Researcher: How does a binder grip a site that combines a glycine-rich helix start, with few side chains to hold, and a surface of mixed polar and hydrophobic residues? The target is a bacterial dinitrogenase iron-molybdenum cofactor biosynthesis protein, and the design is a 68-residue minibinder.

Target: MSIMKVAISVTKAGNDATLEMRFGRCPYFAVYDSDTQAYEWFENSGIKAASGAGTGASQALLDRGVEVVISGQFGPKAAQILNSAKVKMLLAPADLPLAETIAKWQAGNLKEYAIQRY

Starting binder: ESARVRELQQRFLDLLAKLEDAGPGNDERFARLAPRYIKFYNARKRFGPNGPYEEDAEEALEEEEAAQ

Computed backbone of the complex, before any changes:
């Protein structure tokens, strides 16, 4: 229950952003700091990647110390990177407003992504 | 920090990216490599350059590069 950084795949930068369906190819990530209750946004370079969009997005979140990521869906290979790094993966409906997504997370109302075994 | 460590990290990320997009026959290879990368990534931040983790990282990369 200490400091926690939560990433959310979002349609744009700004408080009026909404949840994006895809993790690796979302246009932006919002990073919520639960201690300060502040957001920062960054453009996801994976949106234009020819290959490895999920790998690149995962690395960008690791570099920012993210512990939880919320998205509409995850690719199974990106999920393996995130799971190996002990980043929790949660699902939320596409187009949910950013503030509502965080409220649902805080209430424990988001389902966990089920990792595939291979 | 060190050039060797940067090179190893980039090799991991390039290989993971390639395996991510290579189709269903590469799922198990990706699953083997991802935890090895994370081990390297975490150890790099903890121990800095020239730690014993660099040899394990190189072995992991060579195994998967040779399997291609």
């Amino acid at each position: 229950m200490s400091i926690m950084k939560v990433a959310i795949s979002v349609t744009k930068a700004g408080n009026d952003a909404t949840l994006e369906m895809r993790f690796g190819r979302c246009p932006y990530f919002a990073v919520y700091d639960s201690d300060t209750q502040a957001y920062e946004w960054f453009e996801n370079s994976g949106i234009k990647a020819a290959s490895g969009a999920g790998t690149g997005a995962s690395q960008a979140l690791l570099d920012r110390g993210v512990e939880v990521v919320i998205s509409g869906q995850f690719g199974p290979k990106a999920a393996q990177i995130l799971n190996s790094a002990k980043v929790k993966m949660l699902l939320a409906p596409a187009d949910l407003p950013l503030a509502e997504t965080i409220a649902k997370w805080q209430a424990g109302n988001l389902k966990e992504y089920a990792i595939q075994r291979y | 920090e060190s050039a060797r460590v940067r090179e190893l990290q980039q090799r991991f990320l390039d290989l993971l990216a390639k395996l991510e997009d290579a189709g269903p026959g590469n799922d198990e290879r990706f699953a083997r490599l991802a935890p090895r990368y994370i081990k390297f990534y975490n150890a790099r931040k903890r121990f800095g350059p020239n730690g014993p983790y660099e040899e394990d990282a190189e072995e992991a990369l060579e195994e998967e590069e040779a399997a291609q």

Modeller: It has to match backbone groups as well as side chains. The structures and binding effects here all come from computation, so they are plausible estimates rather than measurements.

Researcher: The first candidate is A31→D, in the binder's second helix. The alanine just grazes target Q80 and Y118.

Modeller: Predicted affinity is about the same, so the starting design remains the running best. The aspartate rests against target Y118 and hydrogen-bonds to it. That gain may be offset elsewhere, as backbone bonds to target K77 and a contact with target I81 disappear.

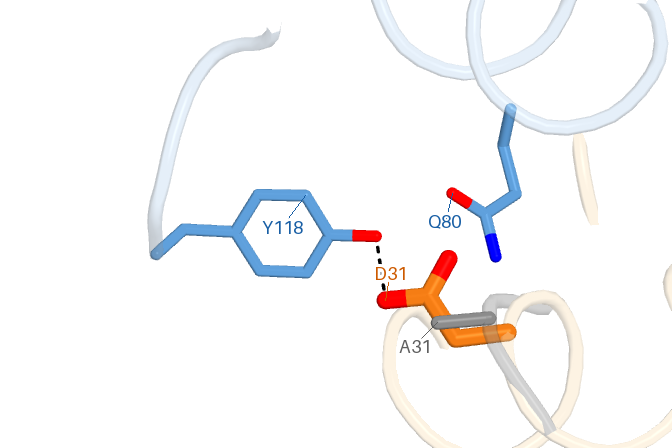
Binder A31→D near target Q80 and Y118, with the old side chain gray, the new one orange and target residues blue. The close-ups each come from a single predicted structure, whose polar contacts are dashed; the description keeps to bonds found in a majority of the models.

Researcher: What about E20→H, in the first helix? The glutamate lies against target G52, G54 and K77, and hydrogen-bonds to the backbone of G54 and T55 and to the T55 side chain.

Modeller: Predicted affinity is far lower. Histidine still touches target G52 and K77, but the bonds to G54 and T55 vanish, and binder D21 loses its hold on the adjoining target loop. A carboxylate suits the free backbone NH groups at a helix start, and histidine probably cannot stand in for it.

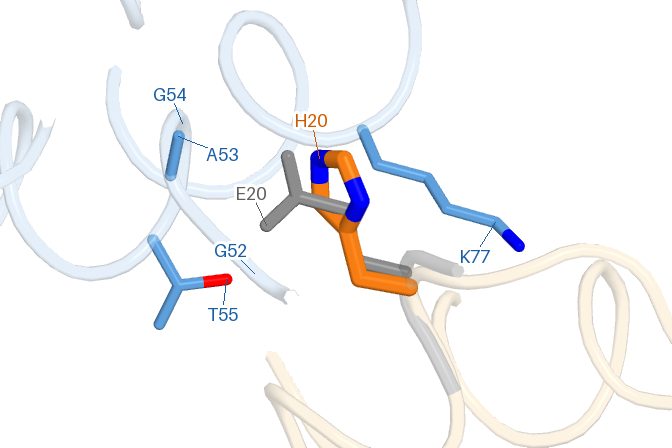
Binder E20→H with target G52, A53, G54, T55 and K77.

Researcher: And N26→D, in the loop between those binder helices? The asparagine only brushes target K77.

Modeller: It is predicted to be tolerated, with no real gain, and is not carried forward. Aspartate makes equally little contact, which suggests that a negative charge merely near the lysine adds little.

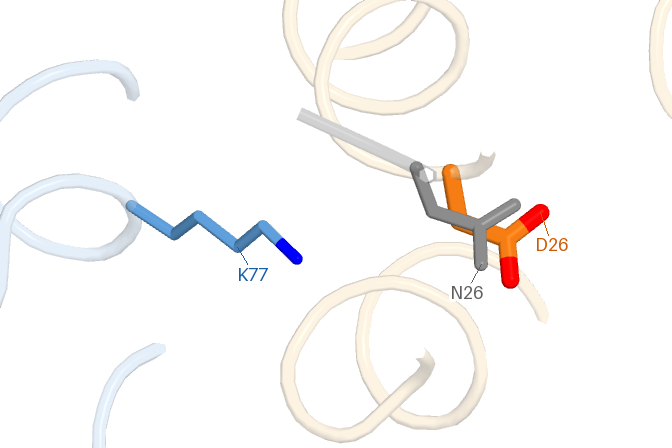
Binder N26→D beside target K77.

Researcher: E20→A shortens the glutamate that bonds to target G54 and T55. What follows?

Modeller: The replacement is predicted to be severely damaging. No reliable bound arrangement emerges, so new contacts cannot be described. A methyl group cannot make the carboxylate's hydrogen bonds, which is the likely cause.

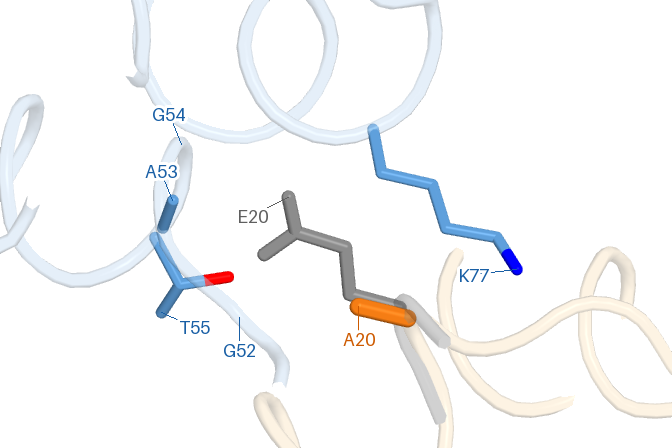
Binder E20→A with target G52 through T55 and K77.

Researcher: How does Q9→H fare? This first-helix glutamine has only a glancing contact with target Q59.

Modeller: Predicted affinity is essentially unchanged, and the running best stays. Histidine is just as peripheral. Binder Y37 loses target Q59 while binder Y41 gains a bond to the backbone of target D63, perhaps an even exchange.

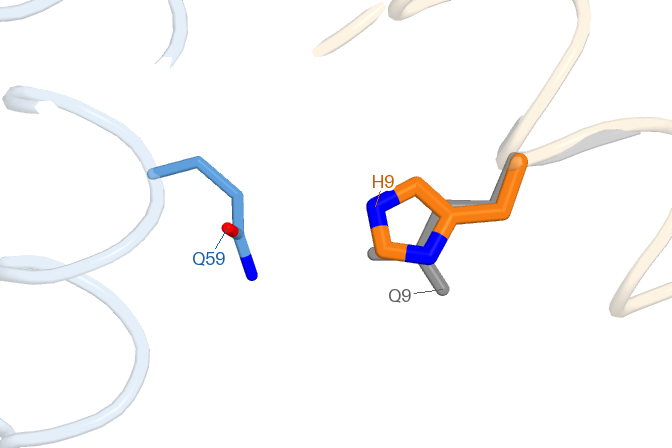
Binder Q9→H beside target Q59.

Researcher: E20→K puts a positive charge where the glutamate meets target G54 and T55.

Modeller: Predicted affinity is much lower, and the binder cannot be placed with confidence. Lysine presumably suits this helix start poorly, since it brings another hydrogen-bond donor to a partly positive site that offers donors already.

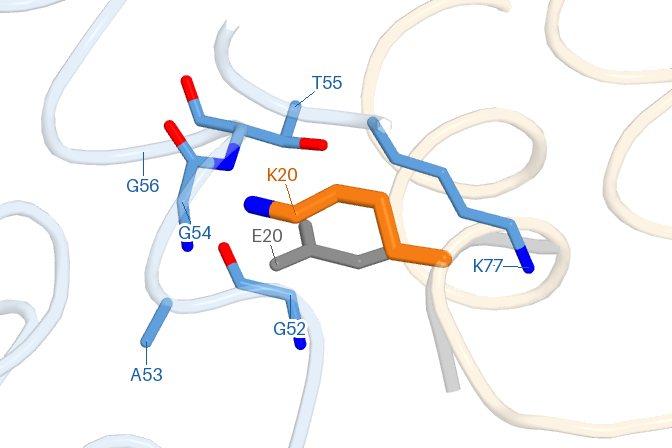
Binder E20→K, laid onto the earlier design's pose, with target G52 through G56 and K77.

Researcher: What does Q9→V do to that marginal contact with target Q59?

Modeller: It is predicted to be damaging. Valine makes no consistent contact with the target. Losing so faint a contact hardly explains the result, but valine's branching near the backbone is unfavorable in helices, so the cost may lie within the binder.

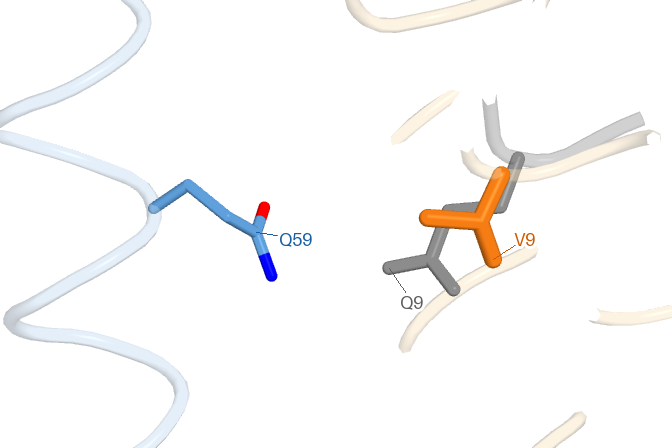
Binder Q9→V near target Q59.

Researcher: Consider A17→H, also in the first helix. The alanine sits at the edge of contact with target S51, G52 and T55.

Modeller: This candidate has far lower predicted affinity. Histidine presses against target G52 and T55, and hydrogen bonds appear elsewhere, but binder D27 and Y37 lose packing against target K77 and Q59, respectively. The ring may be too bulky here, shifting the binder even as it adds contacts.

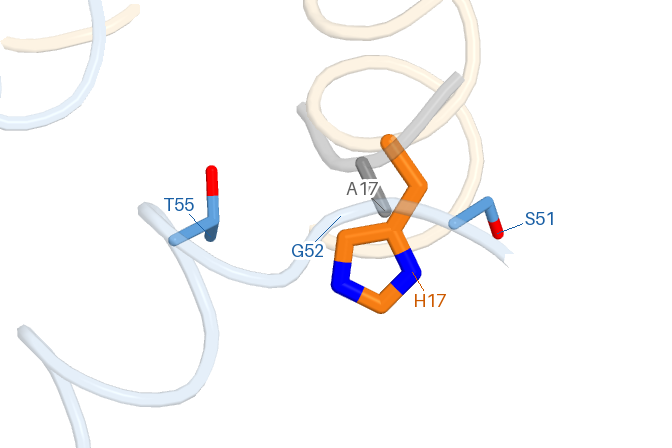
Binder A17→H with target S51, G52 and T55.

Researcher: And F30→W, in the second helix? The phenylalanine lies against target K77, Q80 and I81.

Modeller: Predicted affinity is lower. Tryptophan keeps target K77 and I81 and hydrogen-bonds to Q80, yet binder L16, D21 and D27 each lose a contact. Accommodating the larger ring probably disturbs the surrounding fit.

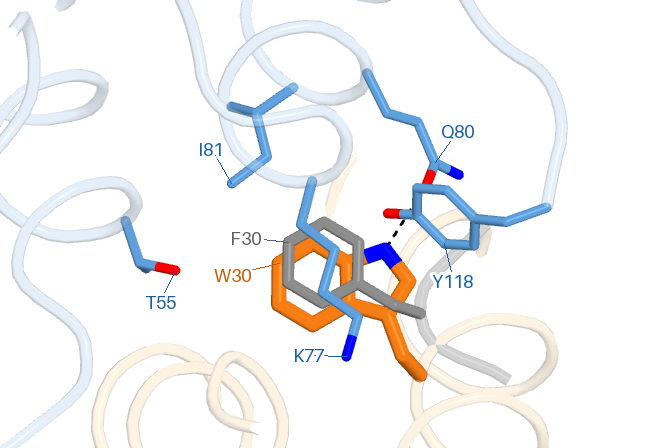
Binder F30→W with target T55, K77, Q80, I81 and Y118.

Researcher: Further along that helix comes I38→D. The isoleucine covers target S84 and A85.

Modeller: That is predicted to be highly damaging, and there is no trustworthy pose to inspect. A plausible reason is that aspartate gives up hydrophobic packing and must shed water to approach a largely nonpolar patch.

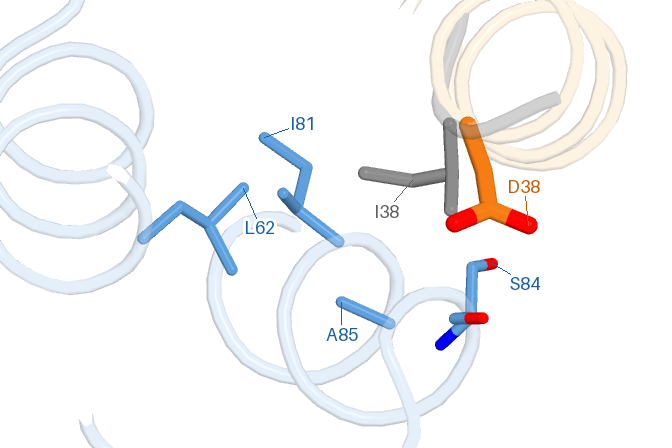
Binder I38→D, laid onto the earlier design's pose, with target L62, I81, S84 and A85.

Researcher: One candidate pairs Q9→N with L13→Q. Both first-helix residues face target Q59, the glutamine skimming it and the leucine resting on it.

Modeller: Together they give lower predicted affinity. Binder N9 stays marginal, while Q13 touches and hydrogen-bonds to target Q59, and binder Y37 loses its packing there. The new bond may not repay the loss of leucine, or asparagine may weaken the helix. The effects cannot be separated.

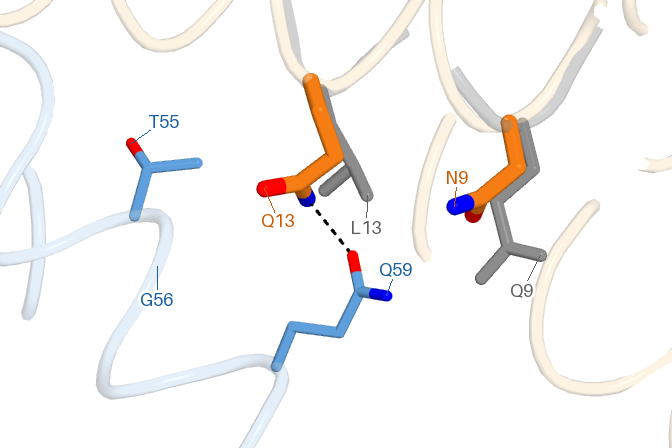
Binder L13→Q and Q9→N with target T55, G56 and Q59.

Researcher: Another pairs N26→S with P35→E. The loop asparagine grazes target K77, and the second-helix proline grazes target S84.

Modeller: Predicted affinity is higher, and this becomes the running best, with both replacements carried forward. Serine hydrogen-bonds to target K77, while glutamate scarcely reaches target S84. Binder A31 gains contact with target Q80, and binder D27 loses packing on the lysine but keeps its salt bridge. The new bond could help, as could removing a proline from a helix, but neither replacement is tested alone.

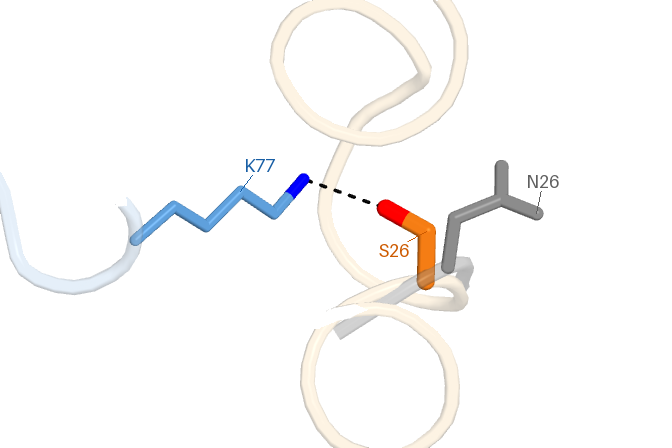
Binder N26→S beside target K77.

Researcher: On that background, what about E20→Q? The glutamate still bonds to target G54 and T55.

Modeller: Predicted affinity is far lower than for the running best. Glutamine preserves most contacts, including the bonds to target T55, but loses the bond to the G54 backbone, and binder A31 leaves target Q80. Since the shape is so similar, the charged carboxylate itself seems to matter.

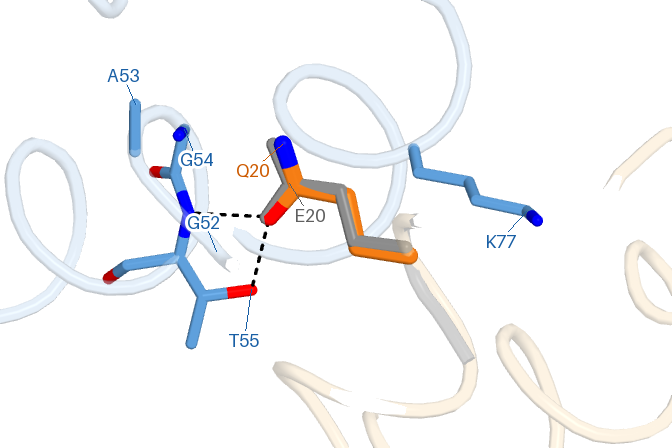
Binder E20→Q with target G52, A53, G54, T55 and K77.

Researcher: F30→A removes the ring that lies against target K77, Q80 and I81. How does it fare?

Modeller: It is predicted to be advantageous and joins the running best. Alanine touches only target K77, but binder L16 moves from target T55 to I81, and binder A34 reaches target Q80. Binder E20 loses its backbone bond to target K77, and binder D27 its contact with target Y118. Less bulk may let the helices settle more snugly, which also fits the tryptophan result.

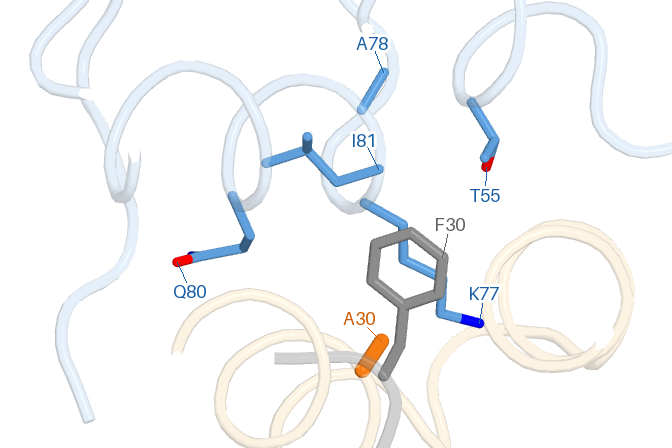
Binder F30→A with target T55, K77, A78, Q80 and I81.

Researcher: What about Q9→K together with I38→V? The glutamine brushes target Q59, and the isoleucine sits on target S84 and A85.

Modeller: The pair is predicted to be damaging. Lysine remains peripheral and valine touches the same target residues, so the contacts do not explain it. Valine may fill the space less well, but the lysine could also be responsible.

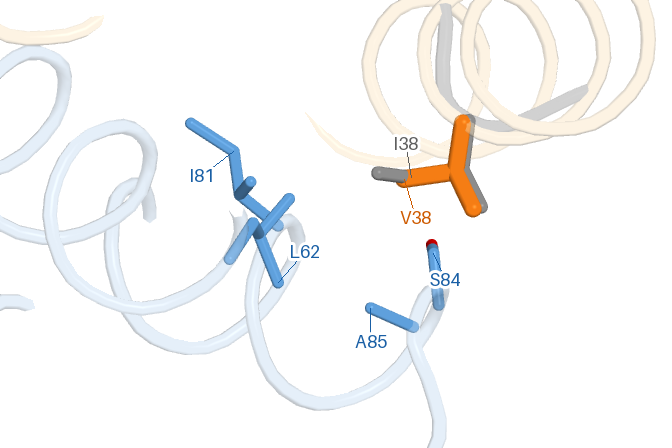
Binder I38→V with target L62, I81, S84 and A85.

Researcher: And I38→L alone, at the same contact with target S84 and A85?

Modeller: Predicted affinity is much lower, and no dependable placement emerges. Leucine matches isoleucine in size and hydrophobic character, so the position of the branch probably matters.

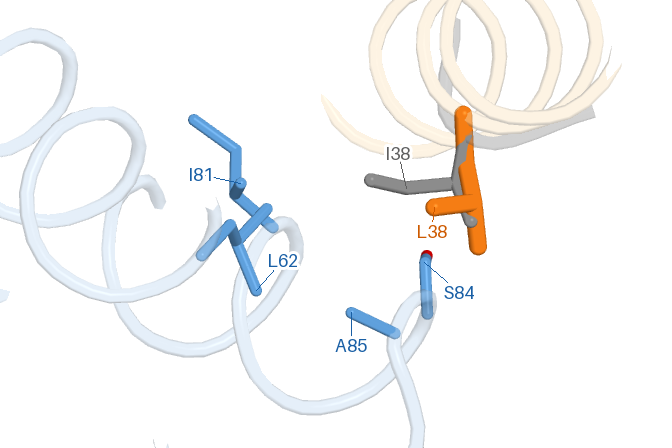
Binder I38→L with target L62, I81, S84 and A85.

Researcher: Which design is best overall?

Modeller: The one carrying N26→S, F30→A and P35→E. Its predicted affinity is far higher than that of the start, and its interface is modelled with confidence.

Final binder: ESARVRELQQRFLDLLAKLEDAGPGSDERAARLAERYIKFYNARKRFGPNGPYEEDAEEALEEEEAAQ

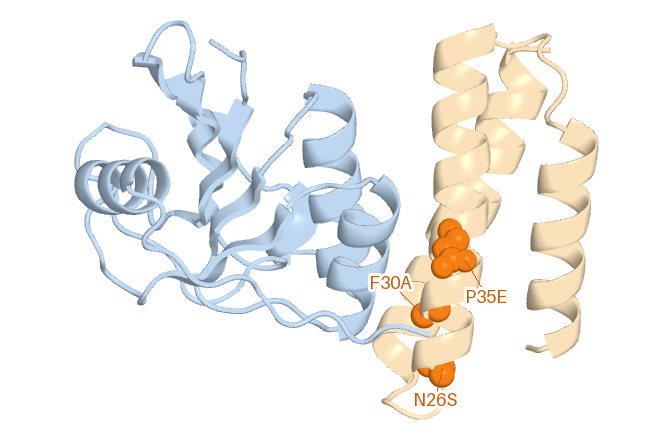
The whole final complex, with the target pale blue, the binder pale orange and side chains that differ from the start as orange spheres.

Researcher: So what does this target want from a binder?

Modeller: The predictions favor glutamate at binder position 20, capping the target helix at G54 and T55, and isoleucine at 38, against target S84 and A85. Even their close relatives glutamine and leucine are predicted to be very damaging. Small alanines are favored at binder positions 17 and 30. Serine at 26, bonding to target K77, and glutamate at 35 are supported only as a pair.

The modelled interface also uses a salt bridge from binder D27 to target K77, and hydrogen bonds from binder Y37 to target Q59 and from binder Y41 to target L62 and D63, though no candidate varies those positions. The predictions argue against losing the carboxylate at binder position 20, placing rings at 17 or 30, changing the shape or charge at 38, or putting valine at 9. An added hydrogen bond should always be weighed against the contacts lost around it.